Fitting a nanobody to a patch of an adenosyltransferase, one round at a time

The target was ATP--cobalamin adenosyltransferase from the archaeon Geoglobus acetivorans, possibly a single domain of it. Enzymes of this family transfer the adenosyl group of ATP to cobalamin, making the active form of vitamin B12. The target chain: MKKANKTHLFNLELVEKDDLRIETVGSIDEANAFIGLAKTRIKDKKLRGILTDVQIMMFKAGSQCVGGDVKISEGDLKYLLDTINDLQKVVKMPDSFIILEKDEISALLSIARSIVRRAERRAVTLYRNGVVEYLLVEWLNKLSYLMYLMILAVQNGEYESIEL

The binder was a nanobody, a single antibody domain that reaches its target mostly through three loops, CDR1, CDR2 and CDR3. Residues in both proteins are numbered sequentially along the chains shown. The starting binder: QVQLQESGGGLVQAGGSLRLSCAASAAISDKALVGWYRQAPGKERAAAAAAWYGRPIFAADSVKGRFTISRDNAKNTVYLQMNSLKPEDTAVYYCAAADIFAGTKPYWGQGTQVTVSS

Predicted complex (target, then binder):
């Protein structure tokens, strides 16, 4: 049975433009760009620092998806978990339905979060195909939640509640 | 339309070092995946080392700790420092670059011969 011509990106073999590894890396790079844009609008040094650290880890995630040796580590997951714990202590959690995006910064972060969730779905498939470890999937999952908390933090508890 | 030209190959004794250079005819994107690939006699071409965003992201197990990829954007040049060379490193070495997000084919150099004698 003839095997379809499939190539690995870091081997610089020719790959189809719609290769799942390219789609995953592209989603990670796109989300990272939106995080970067949102970061330029954020004045809080602690929140900017968190986003900078996330951007560095997103480079590692992208490298991992193309078969690089630079990968998401257990320490990178611990960083997200610790940061989630810290933010939960200071953000005002909603107790009703809300419109999450109130301003430009929160909208940019919300776009990036949606793209991170897309990257997570693609990373599940890469994991099933033996391309990446489950740790990357778990890291993307926790990043999505961290970004939710970041959106709440940048709004300082000011969000539009709705009644259904 | 970027053209790549390798240099620095040649004959070297085992245990020696060589530095390969890959001159690009124009600036290569900072986002490009760049790498050094080698084809030993009777074998398929395989990646030896690669970098992305100017940082090393891959080295083949057979060359880890011995080969270092680097990039000088001011000179439009990619380097491969090869230390502690072994006879099994004998191959034609190719430089290549690709913008993986654009979906375009990689740019390849013509190759340079490296021969490591016992």
């Amino acid at each position: 049975m003839k095997k379809a011509n499939k190539t690995h990106l870091f081997n610089l073999e020719l790959v189809e433009k719609d290769d799942l590894r390219i789609e995953t890396v592209g989603s990670i790079d796109e989300a990272n760009a939106f995080i970067g844009l949102a970061k330029t609008r954020i004045k809080d040094k602690k929140l900017r620092g968190i986003l900078t650290d996330v951007q560095i880890m997103m480079f590692k995630a992208g490298s991992q998806c193309v078969g690089g040796d630079v990968k998401i580590s257990e320490g990178d997951l611990k960083y997200l978990l610790d940061t989630i714990n810290d933010l939960q202590k200071v953000v005002k959690m909603p107790d009703s339905f809300i419109i999450l995006e109130k301003d430009e910064i929160s909208a940019l972060l919300s776009i990036a979060r949606s793209i991170v969730r897309r990257a997570e779905r693609r990373a599940v498939t890469l994991y099933r195909n033996g391309v990446v470890e489950y740790l990357l999937v778990e890291w993307l999952n926790k990043l999505s939640y961290l970004m939710y908390l970041m959106i709440l933090a940048v709004q300082n508890g000011e969000y539009e509640s709705i009644e259904l | 339309q970027v053209q790549l030209q390798e240099s620095g190959g040649g004959l070297v004794q085992a245990g020696g070092s060589l530095r390969l250079s890959c001159a690009a005819s124009a600036a290569i994107s900072d986002k490009a995946l760049v790498g050094w690939y080698r084809q030993a006699p009777g074998k398929e071409r395989a990646a030896a080392a690669a970098a992305w965003y100017g940082r090393p992201i891959f080295a083949a197990d057979s060359v880890k700790g011995r080969f270092t990829i680097s990039r000088d954007n001011a000179k439009n040049t990619v380097y491969l420092q090869m230390n502690s060379l072994k006879p099994e490193d004998t191959a034609v070495y190719y430089c290549a670059a690709a913008d993986i997000f654009a979906g375009t084919k990689p740019y390849w150099g013509q190759g340079t011969q490296v021969t490591v004698s016992s």

The site combined a strand and loop segment (Thr7, His8, Leu9, Phe10, Leu12) with helical residues (Ile22, Val25, Gly26, Asp29, Phe59, Gly62, Ser63, Val66) and a loop from Gly67 to Val70. It was therefore largely greasy, with two acids, Asp29 and Asp69. In the starting model, the binder's Trp52 lay against Val25, Phe59, Gly62 and Ser63, while its Lys64 formed a salt bridge with Asp69. All structures and effects described here were computed, the effects by scoring modelled interfaces, and none was tested by experiment.

Each round tried one or more edits on the incumbent, the best design so far. The first round paired F58Y in CDR2 with A98F in CDR3. If F58Y + A98F was introduced into the binder, binding to the target was predicted to improve, so the pair became the incumbent. Residue 58 rested on the target's Phe10 both before and after. Ala98 had made only slight contact with Leu12, whereas Phe98 lay against His8, Leu9 and Phe10. The binder also shifted its pose, bringing Ala50 and Ile57 onto Phe10. A larger aromatic side chain at 98 probably suited this greasy strand, though the two edits were not separated.

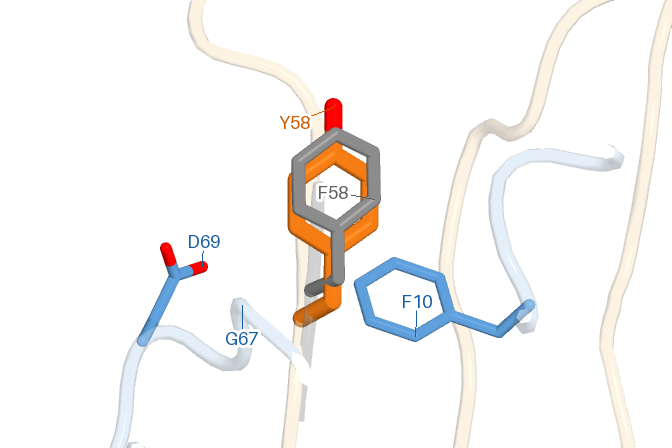
Close-up of F58Y, with target residues Phe10, Gly67 and Asp69; the old side chain is gray, the new one orange and the target's residues blue. The close-ups each come from a single predicted structure, whose polar contacts are dashed; the text goes by what most predictions agree on, which may be fewer bonds.

The next round tried L33I in CDR1 with Y53K in CDR2. All told, the L33I + Y53K variant was predicted to bind the target more strongly, and it replaced the incumbent. Ile33 kept its predecessor's place against Phe10. Tyr53 had hydrogen-bonded to Asp29 and touched Phe59; Lys53 kept the Phe59 contact and formed a salt bridge with Asp29. Pairing a positive charge with that acid is a likely reason for the gain, even though backbone hydrogen bonds from Ile100 to Thr7 and from Ala102 to Lys17 disappeared.

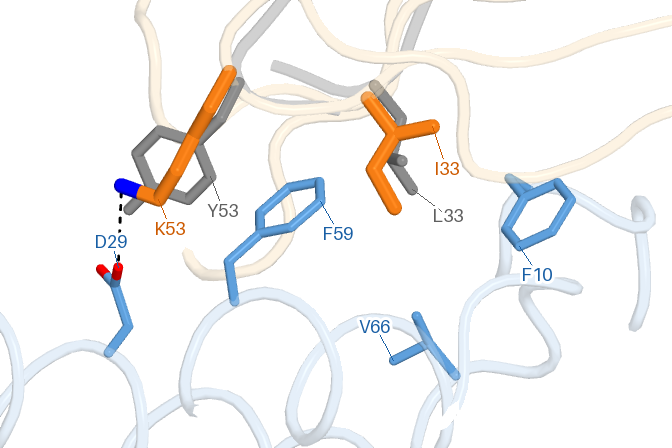
Close-up of L33I and Y53K, with target residues Phe10, Asp29, Phe59 and Val66.

Four edits came next: I33W, Y58K, I100N and T104H. Here's my read on I33W + Y58K + I100N + T104H: probably a large loss in affinity, by prediction, so the incumbent stayed. Ile33 and Tyr58 had both rested on Phe10, and Ile100 had lightly touched Ile22 and Val25. The model of the variant was too uncertain to show what replaced those contacts. Putting polar or charged side chains at 58 and 100, beside greasy residues, may have contributed.

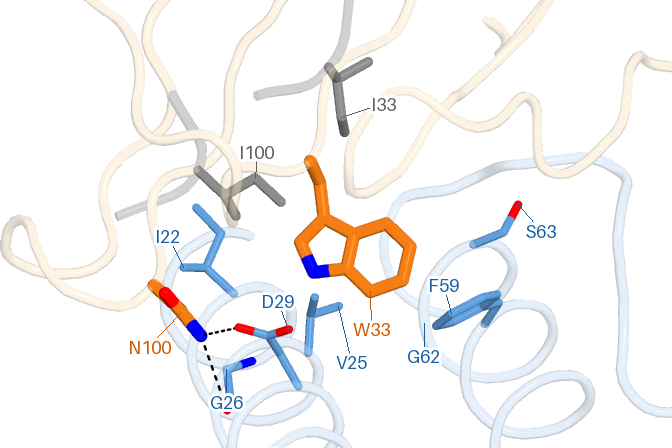
Close-up of I33W and I100N, with target residues Ile22, Val25, Gly26, Asp29, Phe59, Gly62 and Ser63.

The following round changed two CDR2 residues, R55Y and I57Q. If R55Y + I57Q was introduced into the binder, binding to the target was expected to weaken greatly, and the pair was dropped. Locally, little seemed wrong: Tyr55 still lay on Phe59, and Gln57 kept its neighbors and its backbone pairing with Asp69, even adding a hydrogen bond to Ser63. Elsewhere, however, the binder's Lys31 lost its salt bridge with Asp29, and Tyr37 and Arg45 lost contacts with Phe10 and Leu12. Losing that charge pair may explain part of the drop.

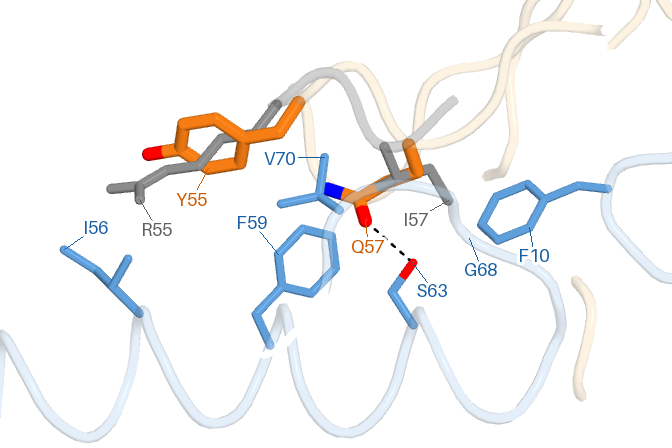
Close-up of R55Y and I57Q, with target residues Phe10, Ile56, Phe59, Ser63, Gly68 and Val70.

Then came K31R in CDR1 with R55N in CDR2. All told, the K31R + R55N variant was predicted to bind the target no differently, and the incumbent was kept. Arg31 preserved the salt bridge with Asp29, as expected from a swap of one positive side chain for another. Asn55 still touched Phe59.

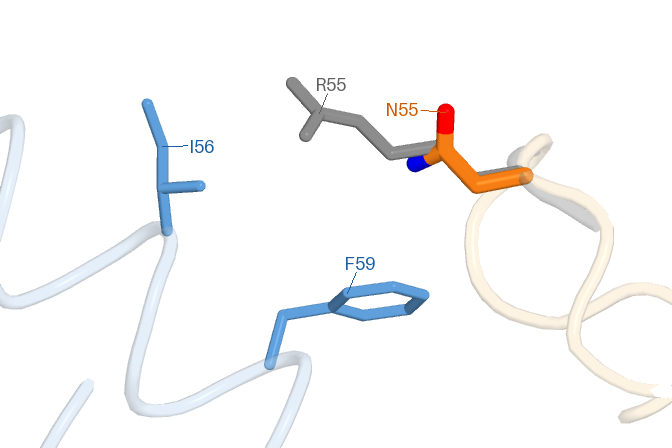
Close-up of R55N, with target residues Ile56 and Phe59.

The round after that combined I28L in CDR1, R55I in CDR2, and F101L and G103K in CDR3. Here's my read on I28L + R55I + F101L + G103K: probably a gain in affinity, according to the model, and all four edits were carried forward. Residue 28 had no steady contact before or after. Ile55 stayed on Phe59, where a greasy side chain plausibly fits better than a charged one. Leu101 touched Ile22 and Gly26 more lightly than Phe101 had, and Lys103 made no steady contact. Meanwhile, Ile100 came against Asp29 and Ala102 against Thr7. The contacts do not show which edit mattered.

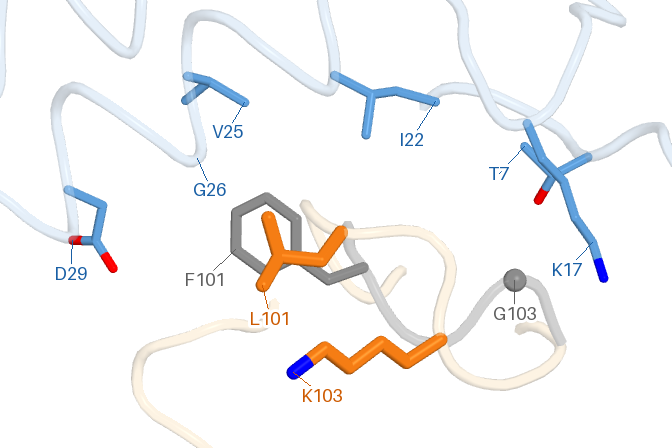
Close-up of F101L and G103K, with target residues Thr7, Lys17, Ile22, Val25, Gly26 and Asp29.

Next were I33T in CDR1 and K53R, I55V and I57P in CDR2. If I33T + K53R + I55V + I57P was introduced into the binder, binding to the target was predicted to weaken greatly, leaving the incumbent in place. Ile57 had touched Phe10, Phe59 and Ser63 while its backbone paired with Asp69's. Proline lacks the backbone N–H of other residues, so I57P may have disturbed that pairing, but the variant's pose was too unsure to confirm it.

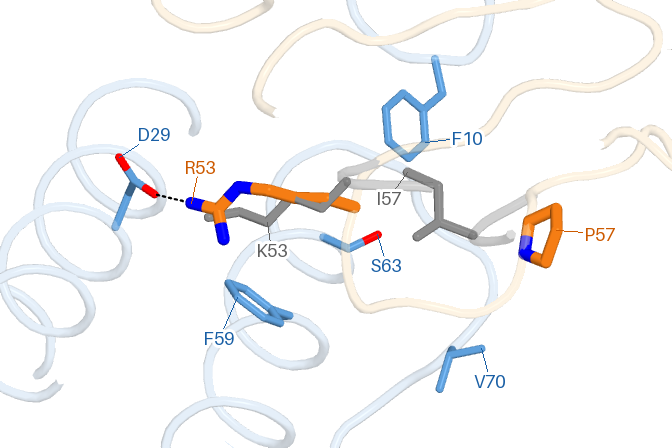
Close-up of K53R and I57P, with target residues Phe10, Asp29, Phe59, Ser63 and Val70.

Another four-way round joined I33L, K53F, I55R and F98Y. All told, the I33L + K53F + I55R + F98Y variant was predicted to bind the target far more weakly, and the incumbent survived. K53F removed the positive charge that had paired with Asp29, a probable cost. Phe98 had been lying against His8, Leu9, Phe10 and Leu12, but no dependable pose showed how Tyr98 would sit.

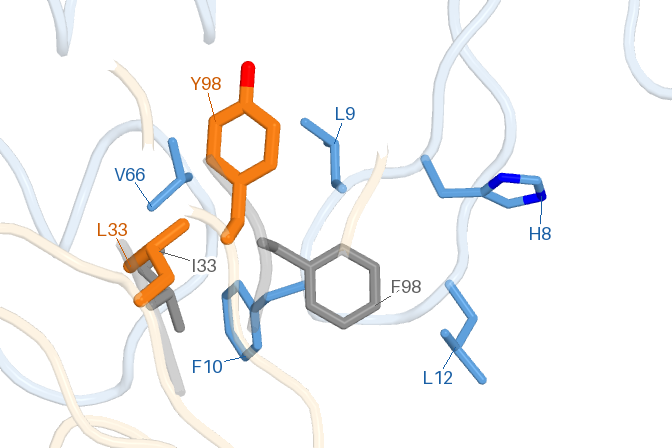
Close-up of I33L and F98Y, laid onto the earlier design's pose, with target residues His8, Leu9, Phe10, Leu12 and Val66.

I57R in CDR2 and I100A in CDR3 followed. Here's my read on I57R + I100A: probably a large loss in affinity, as modelled, so neither edit was kept. I57R would place a charge where Ile57 had met Phe10 and Phe59, which is a poor match in polarity. I100A also shortened the side chain that had lain against Asp29. The new contacts could not be read reliably.

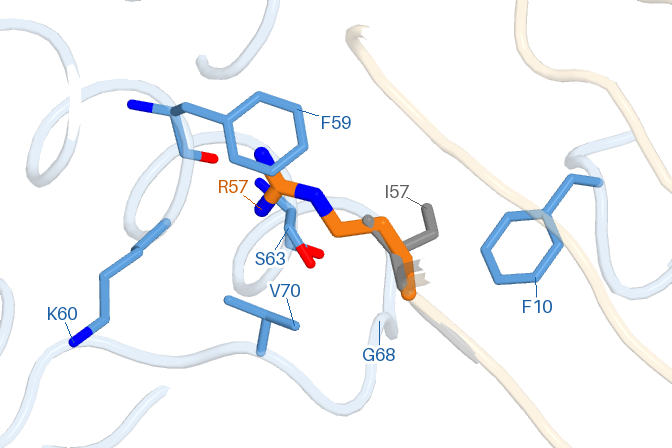
Close-up of I57R, laid onto the earlier design's pose, with target residues Phe10, Phe59, Lys60, Ser63, Gly68 and Val70.

The next round paired I55L with Y58A, both in CDR2. If I55L + Y58A was introduced into the binder, binding to the target was predicted to weaken greatly, and the incumbent stood. Leu55 still met Phe59, and even Ala58 still met Phe10, so the listed contacts do not account for the size of the drop. Loss of the aromatic ring at 58 is a reasonable suspect, but not an isolated one.

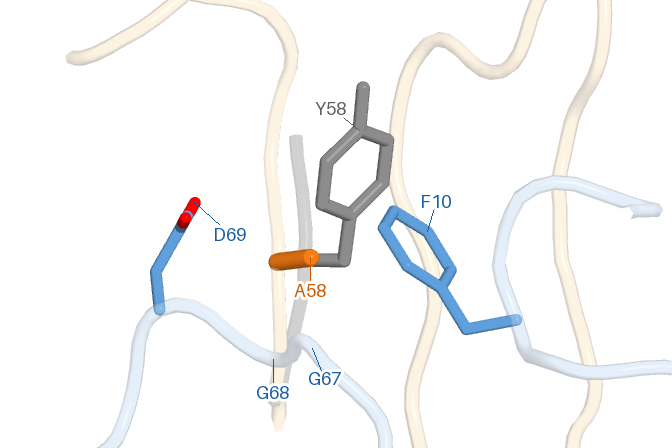
Close-up of Y58A, with target residues Phe10, Gly67, Gly68 and Asp69.

K53D and I57P in CDR2 were then tried with I100S and L101Y in CDR3. All told, the K53D + I57P + I100S + L101Y variant was predicted to bind the target far more weakly, and it was set aside. K53D would replace a salt bridge with two negative charges near each other, which should repel. The pose was again too uncertain to trace.

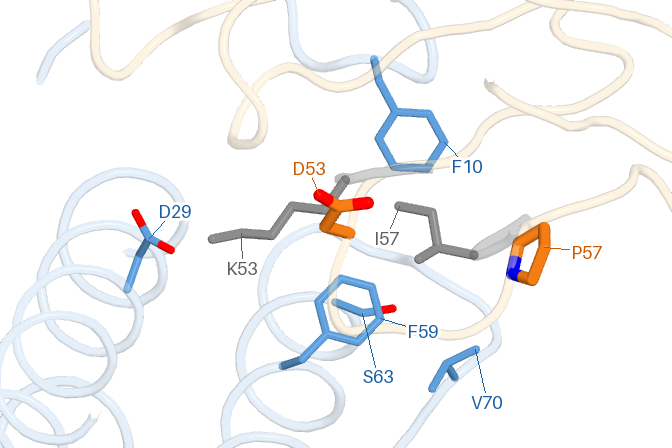
Close-up of K53D and I57P, laid onto the earlier design's pose, with target residues Phe10, Asp29, Phe59, Ser63 and Val70.

The following round put K53T in CDR2 with L101P in CDR3. Here's my read on K53T + L101P: probably a large loss in affinity, on the computed evidence, with no change of incumbent. Thr53 still touched Phe59 but, being uncharged, could not form the salt bridge with Asp29. Pro101 had no steady contact. Trp52 and Ile100 also left Asp29, and Phe98 left Leu12. The lost charge pair probably hurt, though L101P may share the blame.

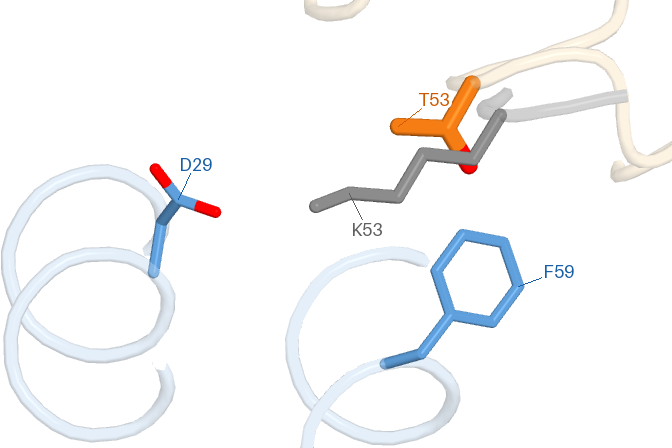
Close-up of K53T, with target residues Asp29 and Phe59.

W52E in CDR2 came next, alongside F98Y in CDR3. If W52E + F98Y was introduced into the binder, binding to the target was expected to weaken greatly, so the incumbent held. Trp52 had covered Val25, Asp29, Phe59, Gly62 and Ser63. A glutamate there would trade a broad aromatic surface for a negative charge near Asp29, a likely penalty, although no reliable pose emerged.

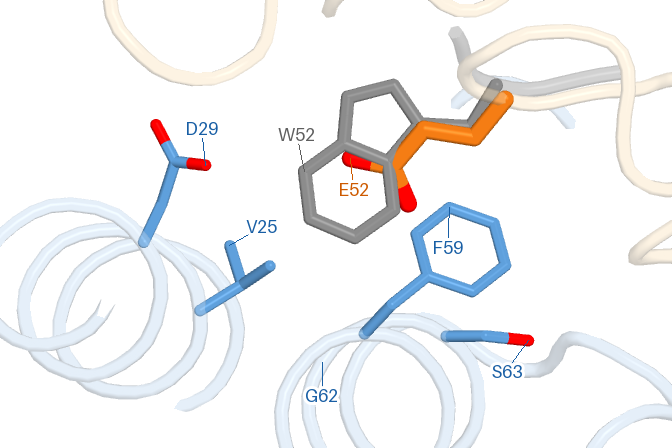
Close-up of W52E, laid onto the earlier design's pose, with target residues Val25, Asp29, Phe59, Gly62 and Ser63.

Another round grouped A50S, W52V and I55P in CDR2 with A102V in CDR3. All told, the A50S + W52V + I55P + A102V variant was predicted to bind the target far more weakly, and it was not adopted. Valine is greasy but much smaller than tryptophan, so it probably could not cover the same surface. The model was too unsettled to separate that from the other three edits.

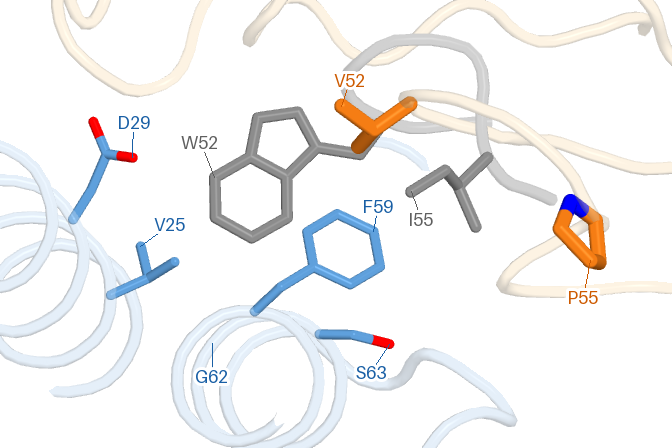
Close-up of W52V and I55P, laid onto the earlier design's pose, with target residues Val25, Asp29, Phe59, Gly62 and Ser63.

W52M, P56V and Y58R in CDR2 were next combined with F98R in CDR3. Here's my read on W52M + P56V + Y58R + F98R: probably a large loss in affinity, in the model's view, and the incumbent remained. Met52 kept Phe59 and Ser63 but lost Val25, Asp29 and Gly62. Arg98 made only glancing contacts, Val56 still brushed Val70, and Arg58 still met Phe10. The pose shifted, and Lys53 lost its salt bridge with Asp29. Less surface covered at 52 and a charge at 98 likely both counted.

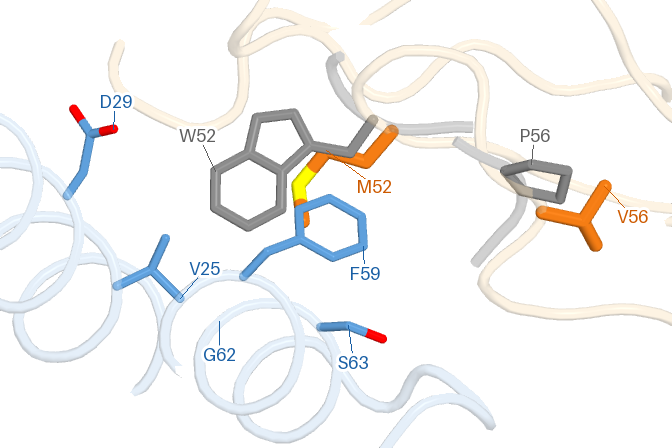
Close-up of W52M and P56V, with target residues Val25, Asp29, Phe59, Gly62 and Ser63.

One more round tried W52F with Y58Q, both in CDR2. If W52F + Y58Q was introduced into the binder, binding to the target was predicted to weaken greatly, and the incumbent was unchanged. Phenylalanine is aromatic but smaller than tryptophan, and Y58Q removed a ring that had rested on Phe10. Either could have contributed; the uncertain pose did not settle it.

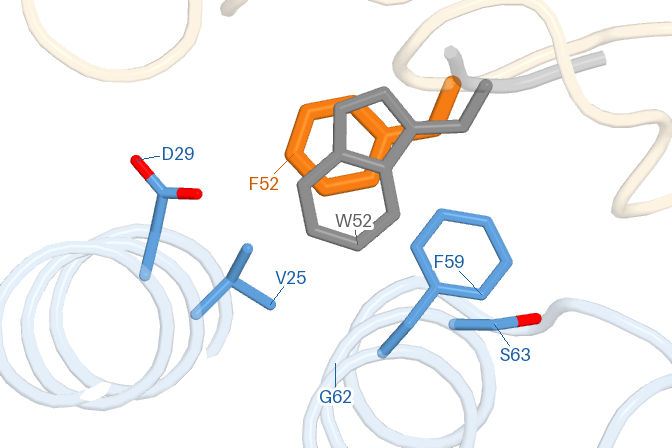
Close-up of W52F, with target residues Val25, Asp29, Phe59, Gly62 and Ser63.

The best design overall was therefore the one carrying F58Y + A98F, L33I + Y53K and I28L + R55I + F101L + G103K, predicted to bind far more strongly than the start. Its sequence: QVQLQESGGGLVQAGGSLRLSCAASAALSDKAIVGWYRQAPGKERAAAAAAWKGIPIYAADSVKGRFTISRDNAKNTVYLQMNSLKPEDTAVYYCAAFDILAKTKPYWGQGTQVTVSS

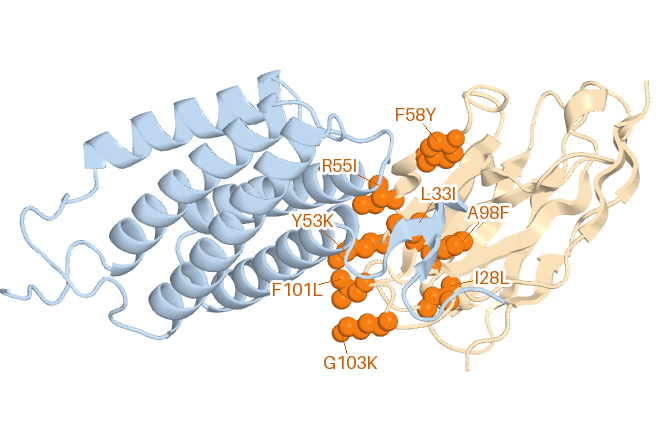
The whole final complex, with the target pale blue, the binder pale orange and the side chains that differ from the start shown as orange spheres.

What did this target want from a binder? The predictions favored a broad aromatic at 52, over Val25, Phe59 and Gly62; glutamate, valine, methionine and phenylalanine all appeared in variants that fell far behind. They favored phenylalanine at 98, against His8, Leu9, Phe10 and Leu12, and an aromatic at 58, near Phe10. Near Asp29, they favored positive charge: lysine at 53, and lysine or arginine at 31. Arginine at 53 appeared only in a losing group, so its own effect is unknown. Isoleucine at 57 was worth keeping for its greasy contacts and its backbone pairing with Asp69, since glutamine, proline and arginine all came with large losses. Position 55 was more tolerant, with arginine and asparagine predicted about equal and isoleucine part of a gain.

The things to avoid were negative charge near Asp29, polar or charged side chains facing Phe10 and Phe59, and shrinking Trp52. These lessons keep some doubt, because every round changed at least two residues and no edit was tested alone.